# Side-chain swaps in a minibinder against a TIGR02444 family protein

The target was a TIGR02444 family protein from Pseudomonadota.

Target sequence: MNHVKPVSRQDAWNFIVARYRDLTPDELKYLHGQQDAHGLDIVLHLFQAYSALRLGRSLTPDEVASAGSQIAGWRSEVILPLRRLHRALKDPPGFAPVPPESAQALRILIARAELEAEQVELYALCDWLSSMAAAQIHGADQPHR

Starting binder sequence: VPTLKKLVNALYRLGLSDDAVEFWEANKDRGLTDEEAQAKFIRFTTERFGEDETEELLAEARA

This is the structural model for those sequences.
């Protein structure tokens, strides 16, 4: 059996960052609107593009659902709470005597933590894809060598 | 000088999507020069995040 090459975490992160950078502000507004209204996982969405375009491996709907299940706990218990805190701090009502500049400084730290948590999700998706590819190599029905 | 779109994208890239939408909607379709957009961006980000974060965002927009 041939060695299965691991999916590079850094290559995947660089790819999705570059792809996100190339989106127009209207495209970004749409994407974030889908996240807010319908729970779109933007990281998983961009990871699908990475797999298809960079790795030549289009994920099936069942594979996407499996990927989502792998990182669901991380999203629900870490990413989404950070996002809620970030938004709560944007317009903090009635926090006197807390200075507004102190709340804004904390909001920036929370936003950076959310972004780092999204990078952790991306790395977990890379590891999941590497593990899935290794498990499926024998299922390709190789007739012989 | 970064374009309005690059300034907005820098906000998105650093996790400030709600701020990015607000800045884009306020300034799109106004015929701003790049210099005018940058001046508005600096005021917007400095009032919200301070000078250190504004410099980080400008560096991000130039990248």
């Amino acid at each position: 059996m041939n060695h299965v090459k691991p999916v590079s975490r850094q290559d995947a992160w660089n790819f999705i960052v570059a792809r996100y950078r190339d989106l127009t502000p209207d495209e970004l507004k749409y994407l974030h609107g889908q996240q807010d209204a319908h729970g779109l996982d933007i990281v998983l969405h961009l990871f699908q593009a990475y797999s298809a375009l960079r790795l030549g491996r289009s994920l099936t709907p069942d594979e996407v659902a499996s990927a989502g299940s792998q990182i669901a706990g991380w999203r629900s218990e870490v990413i989404l709470p950070l996002r809620r805190l970030h938004r709560a701090l944007k317009d903090p009502p009635g926090f006197a005597p807390v200075p507004p500049e102190s709340a804004q400084a904390l909001r920036i730290l929370i936003a950076r933590a959310e972004l780092e948590a999204e990078q952790v999700e991306l790395y977990a998706l890379c590891d999941w894809l590497s593990s899935m590819a290794a498990a499926q190599i024998h299922g390709a029905d190789q007739p012989h060598r | 000088v970064p374009t309005l779109k690059k300034l907005v994208n820098a906000l998105y890239r650093l996790g400030l999507s709600d701020d990015a939408v607000e800045f884009w909607e306020a300034n799109k379709d106004r015929g701003l020069t790049d210099e005018e957009a940058q001046a508005k961006f600096i005021r917007f980000t400095t009032e919200r995040f301070g000078e250190d974060e504004t410099e980080e965002l400008l560096a991000e927009a130039r990248a």

All structures and binding outcomes here were predicted, with no affinity measurements behind them.

## Trial 1: S17Y and E25W

Together, S17Y and E25W were predicted to diminish binding sharply. In the starting binder's second helix, Ser17 had rested against target His32, while Glu25 had formed a salt bridge with target Lys29 near the like-charged Asp26. The variant could not be placed reliably, so neither bulky replacement could be singled out. The starting design remained the parent, the best design so far and the basis for the next swap.

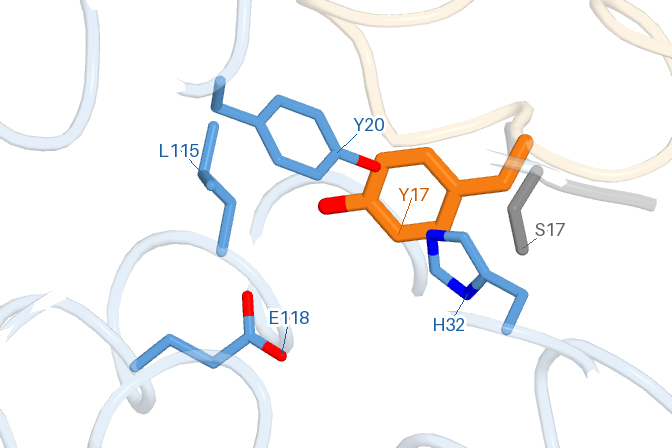
S17Y, with the old side chain gray, the new one orange, and target Tyr20, His32, Leu115 and Glu118 blue. Here and below, any dashes link polar atoms that lie close in one sampled model; a bond that most other predictions lack is treated as absent in the text.

## Trial 2: N9Y and Y12F

N9Y with Y12F gave a large boost in predicted binding. In the first helix, binder Tyr9 lay against target Tyr20 and Arg21, giving up Asn9's hydrogen bonds to their backbone. Binder Phe12 kept the old ring's packing on target Tyr20, Leu28 and His32 but, lacking a hydroxyl, lost the hydrogen bond to the Lys29 backbone. Elsewhere, binder Glu25 gained packing on target Lys29, and binder Lys28 paired with target Asp26. This trial could not divide the credit, and both swaps entered the new parent.

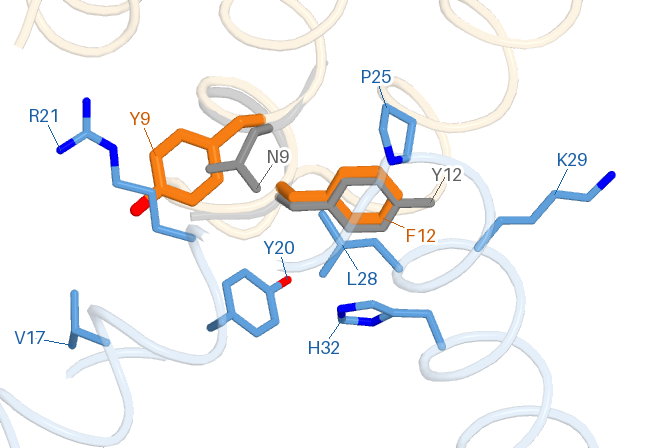
N9Y and Y12F among target Tyr20, Arg21, Leu28, Lys29 and His32.

## Trial 3: Y9Q and E25W

Predicted binding was greatly diminished by Y9Q and E25W. The swaps removed the ring that had met target Tyr20 and Arg21 and the carboxylate that had paired with target Lys29, and no dependable complex emerged. E25W had now featured in two large setbacks, which cast suspicion on it without isolating its effect.

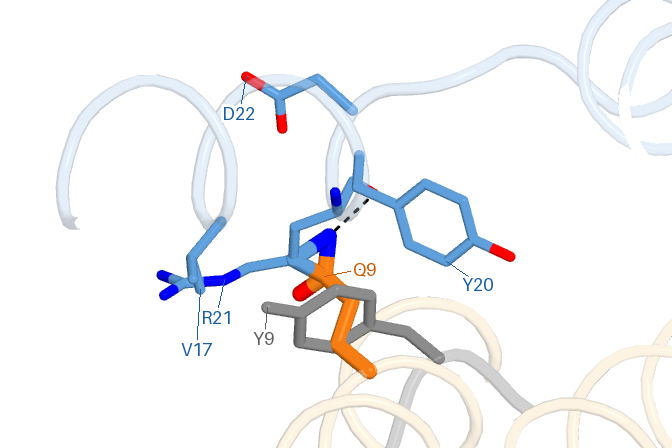
Y9Q beside target Val17, Tyr20, Arg21 and Asp22.

## Trial 4: S17Y

On its own, S17Y was predicted to diminish binding. Binder Tyr17 leaned on target His32 as serine had, and binder Arg48 no longer sat near the like-charged target Lys90. Neither observation explained the loss, though a small polar side chain may fit this largely polar patch more easily. The parent stayed unchanged.

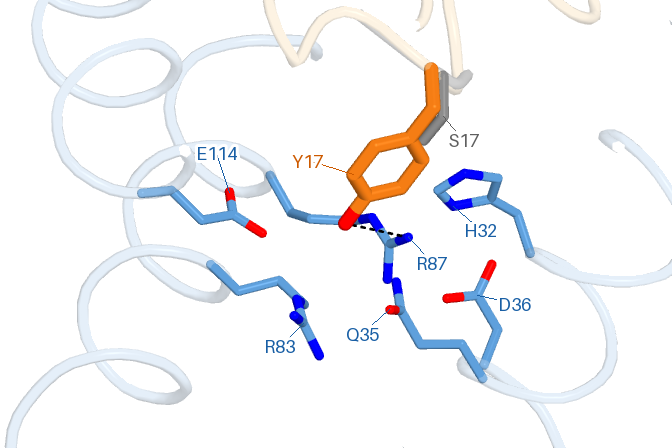
S17Y near target His32, Gln35, Asp36 and Arg87.

## Trial 5: F12N and W24K

The pair F12N and W24K severely diminished predicted binding. In the parent, Phe12 had contacted target Tyr20, Leu28 and His32, while binder Trp24 had covered target Pro25 and hydrogen-bonded to Asp26. With both aromatics replaced by polar side chains, the binder had no trustworthy placement. Lost nonpolar packing was a plausible cause, at either position or both.

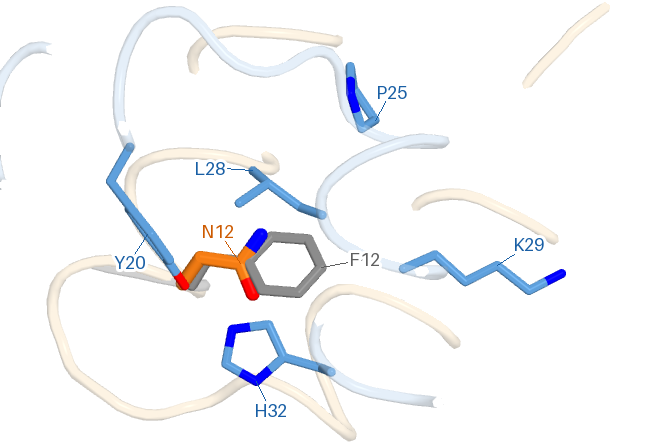
F12N, with the variant overlaid on the parent's pose, near target Tyr20, Leu28 and His32.

## Trial 6: F12M

F12M alone was predicted to diminish binding steeply. Methionine kept binder position 12 hydrophobic, yet the model offered no convincing bound arrangement. This suggested that the surface formed by target Tyr20, Leu28 and His32 needed a flat, rigid ring, which a flexible thioether chain could not imitate.

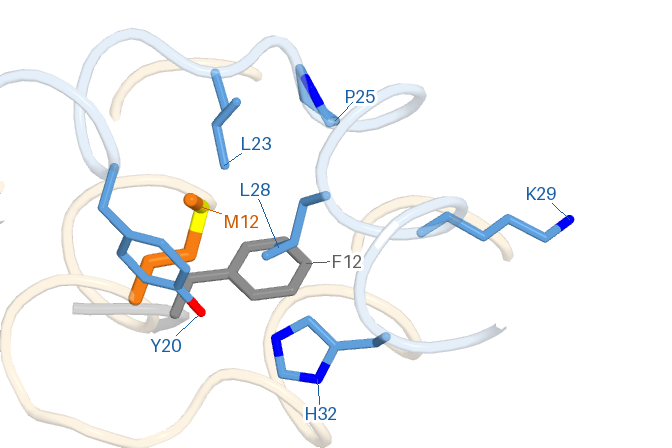
F12M with target Tyr20, Pro25, Leu28, Lys29 and His32.

## Trial 7: Y9D

Swapping in aspartate with Y9D diminished predicted binding. Binder Tyr9 had packed against target Tyr20 and Arg21, whereas Asp9 only grazed Arg21, Leu23 and Leu28. Binder Arg13 picked up contact with target Arg21, evidently too little to compensate. The short carboxylate formed no salt bridge and may have been costly to strip of water. The parent kept Tyr9.

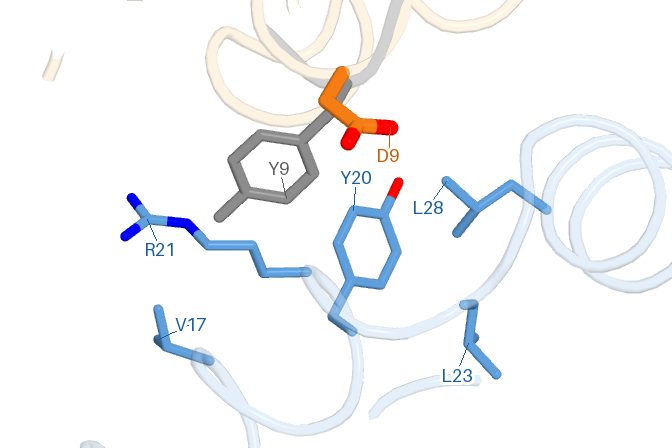
Y9D near target Tyr20, Arg21, Leu23 and Leu28.

## Trial 8: G15W and W24I

G15W and W24I left predicted binding about the same. Gly15, in a binder loop, had hardly reached the target, but Trp15 spread over target His32, Glu114, Leu115 and Glu118 and hydrogen-bonded to Glu114. Binder Ile24 kept contact with target Pro25 while losing Asp26, which also lost its salt bridge to binder Lys28. A gain at one site may have offset a loss at the other, or both may have mattered little. Neither swap was kept.

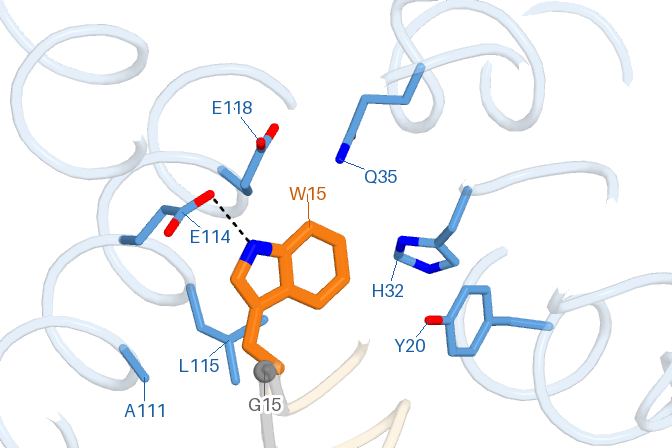
G15W among target His32, Glu114, Leu115 and Glu118.

## Trial 9: F12L

With F12L, binding was predicted to diminish greatly. No reliable complex remained to show whether leucine could reach target Tyr20, Leu28 and His32 as binder Phe12 had. A branched aliphatic chain had now fared as poorly as methionine, strengthening the inference that aromatic shape mattered here beyond hydrophobicity.

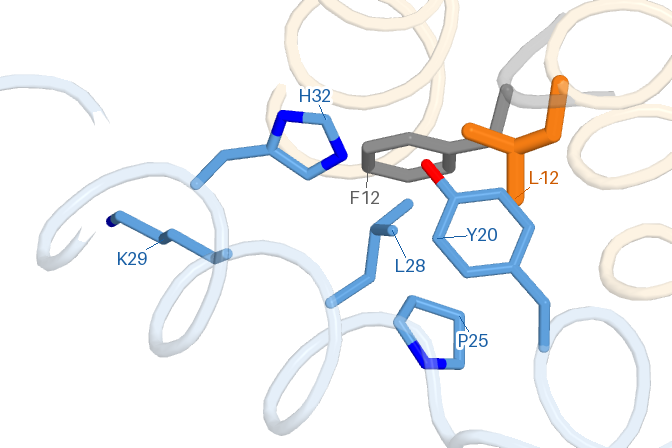
F12L beside target Tyr20, Leu28, Lys29 and His32.

## Trial 10: V21T

V21T was predicted to diminish binding. In the binder's second helix, Thr21 still touched target Lys29 as valine had, but binder Glu25 lost its packing on that lysine. Threonine trades a methyl group for a hydroxyl, which probably made a poorer partner for the lysine's hydrocarbon stem. Val21 was retained.

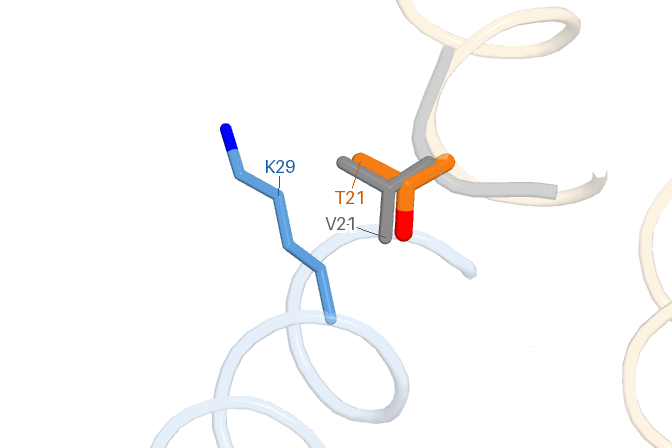
V21T next to target Lys29.

## Trial 11: L14R and D18W

Combining L14R with D18W strongly diminished predicted binding. Binder Leu14 had only brushed target Ala111 and Leu115. Binder Asp18 had formed a salt bridge with target Arg87 and touched Lys90, although it also lay near the acidic Asp36. The variant's position was too uncertain to interpret. Adding a positive charge and removing a negative one may have suited this basic region poorly, but the effects were not separated.

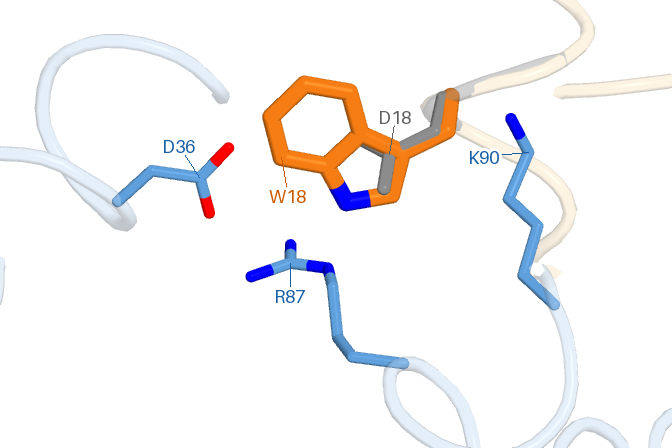
D18W, with the variant superimposed on the parent's pose, near target Asp36, Arg87 and Lys90.

## Trial 12: Y9N

Returning to asparagine with Y9N was predicted to boost binding. In place of tyrosine's packing on target Tyr20 and Arg21, binder Asn9 hydrogen-bonded to the backbone of target Arg21 and Leu23. Binder Arg13 also settled against target Tyr20 and Arg21. A compact neutral amide can donate hydrogen bonds to backbone carbonyls, which may explain its edge over both bulky tyrosine and charged aspartate.

This variant became the parent. It differed from the start only by Y12F, so the gain in trial 2 could now be assigned to that swap. Perhaps the tyrosine hydroxyl had cost more to accommodate than its hydrogen bond repaid.

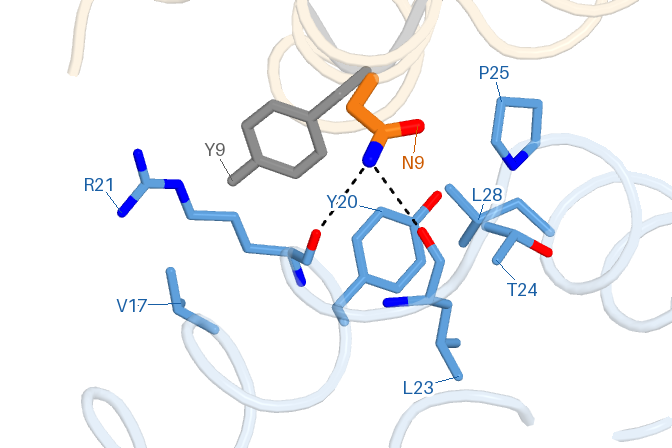
Y9N with target Tyr20, Arg21, Leu23 and Leu28.

## Trial 13: W24R

W24R diminished predicted binding by a wide margin. Binder Trp24 had packed against target Pro25 and Asp26, whereas Arg24 hydrogen-bonded to the target Arg21 backbone and the whole binder moved. Binder Lys5 and Val8 left target Pro25, and binder Asn9 lost its bond to target Arg21. New contacts from binder Phe12, Leu14 and Leu16 did not make up the difference. Nonpolar contact with target Pro25, which isoleucine had preserved, seemed to help hold the binder in place.

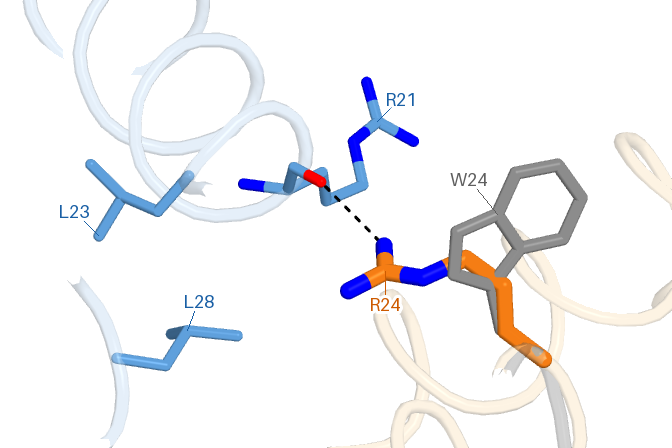
W24R, with the old binder overlaid on the new pose, near target Arg21, Leu23 and Leu28.

## Trial 14: R48M

Predicted binding was essentially unchanged by R48M. Arg48, in the binder's third helix, had been close to the positive target Lys90, while Met48 merely skimmed target Gln104 and Arg107. Binder Asp19 gained a salt bridge with target Lys90, but the apparently better charge arrangement brought no clear benefit. The swap was dropped.

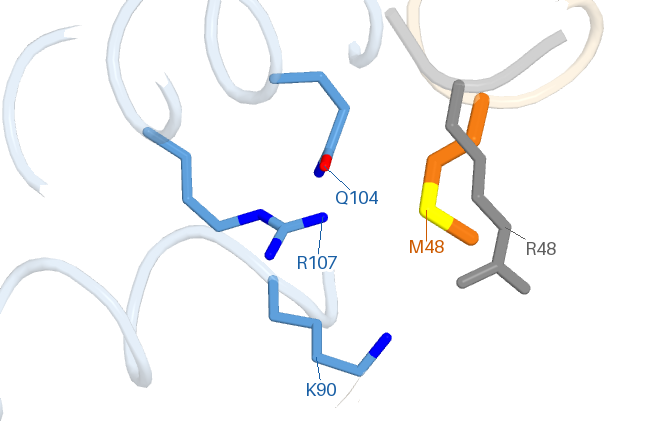
R48M near target Lys90, Gln104 and Arg107.

## Trial 15: E56D

E56D made no appreciable difference to predicted binding. From the binder's fourth helix, Asp56 formed a salt bridge with target Arg112 just as glutamate had. The pairing apparently tolerated a shorter side chain, and the parent kept Glu56.

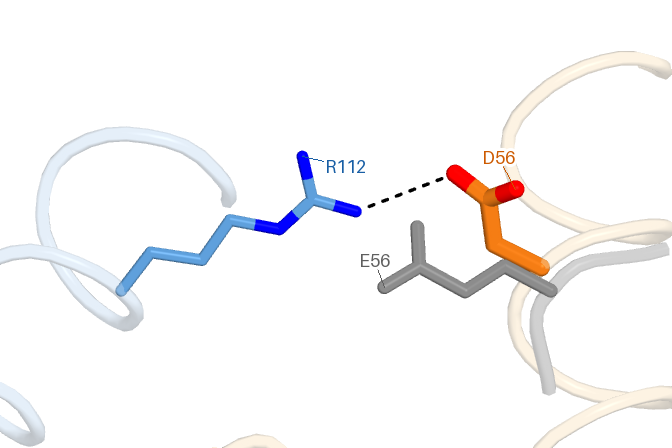
E56D beside target Arg112.

## Trial 16: R13F and R48H

After R13F and R48H, predicted binding held roughly level. Binder Arg13 had touched target Tyr20 and the like-charged Arg21, whereas Phe13 nestled against target Val17, Tyr20 and Leu115. Binder His48 made only glancing contact with target Lys90 and Gln104. Among other shifts, binder Ser17 gained a hydrogen bond to target Arg87, while binder Asn9 lost its bond to target Leu23. Gains and losses may have cancelled, and neither swap was carried forward.

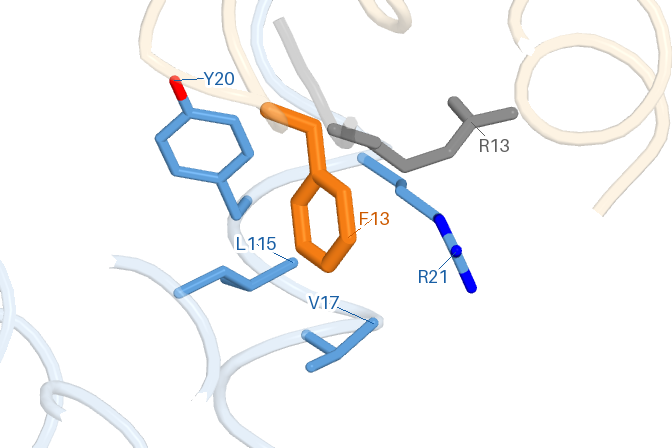
R13F among target Val17, Tyr20, Arg21 and Leu115.

## Trial 17: F12V and D18T

F12V plus D18T was predicted to diminish binding drastically. Valine removed the binder's ring from target Tyr20, Leu28 and His32, and threonine removed the charge that had paired with target Arg87. No credible binding mode was found. The earlier single swaps at position 12 made F12V the likelier cause, although D18T could have contributed.

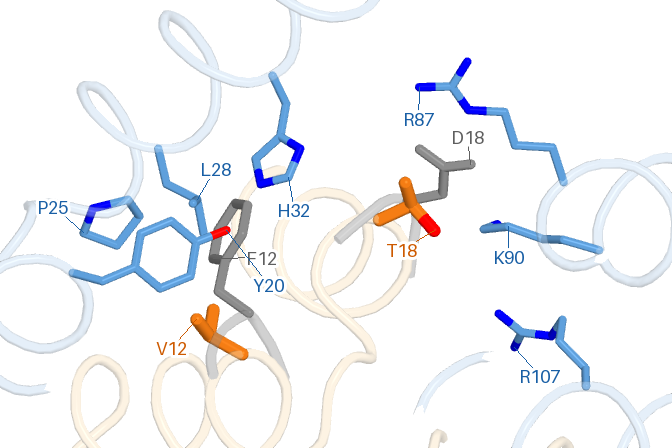
F12V and D18T with target Tyr20, Leu28, His32, Arg87 and Lys90.

## Trial 18: L16N and D19E

L16N and D19E together boosted predicted binding. In the binder loop, Leu16's packing on target Ile108 gave way to a hydrogen bond between Asn16 and target Arg107. Binder Asp19 had paired with that arginine, whereas the longer Glu19 lay along target Lys90 and formed a salt bridge there. Each basic residue thus had a polar partner, a possible reason for the gain, though neither swap was tested alone. Contacts also shifted in the first helix, where binder Phe12 exchanged target Tyr20 for Lys29 and binder Asn9 bonded to the target Tyr20 backbone. Both swaps were kept.

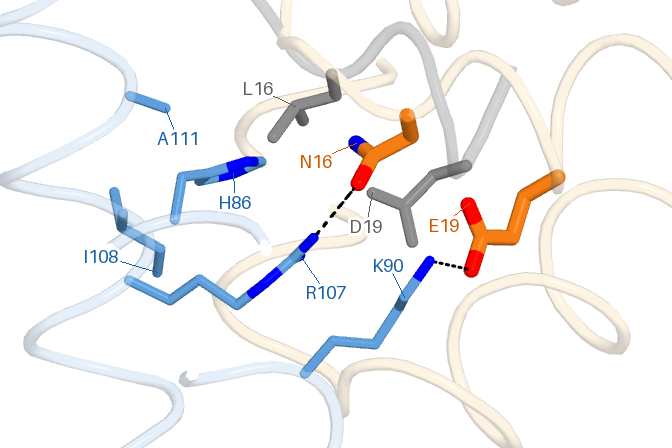
L16N and D19E near target His86, Lys90, Arg107 and Ile108.

## Final design: Y12F, L16N and D19E

The best design overall carried Y12F, L16N and D19E, which together were predicted to boost binding greatly over the start. Its interface was modelled with confidence.

Final binder sequence: VPTLKKLVNALFRLGNSDEAVEFWEANKDRGLTDEEAQAKFIRFTTERFGEDETEELLAEARA

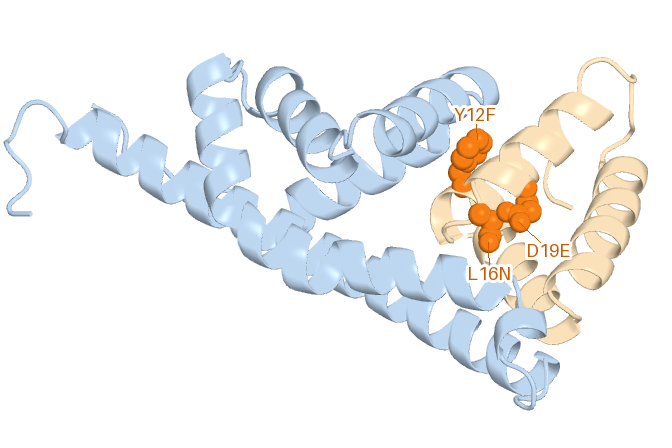
The final complex, with the target pale blue, the binder pale orange, and the Y12F, L16N and D19E side chains as orange spheres.

## What the predictions favored for this target

The clearest preference was for phenylalanine at binder position 12, which ended up against target Leu28, Lys29 and His32. Tyrosine, methionine and leucine were all far poorer. At position 9, the predictions favored asparagine, hydrogen-bonded to the target backbone around Tyr20, over tyrosine or aspartate.

Along the binder's second helix, they favored a small Ser17 by target His32, a nonpolar Val21 on target Lys29, and Trp24 over target Pro25, which binder Lys5 and Val8 also contacted. Tyrosine at 17, threonine at 21 and especially arginine at 24 were choices to avoid. Isoleucine at 24 was tolerated, but was tried only alongside G15W.

The target's basic residues were best matched by polar or acidic partners, notably binder Asn16 and Glu19, taken together, facing target Arg107 and Lys90. Either acid at binder position 56 served for target Arg112. Replacing binder Asp18 or Glu25 always accompanied large predicted losses, though only in double swaps, so keeping them was the cautious choice. Binder positions 13 and 48 appeared more permissive, and removing their like-charge neighbourhoods gave no clear boost in predicted binding.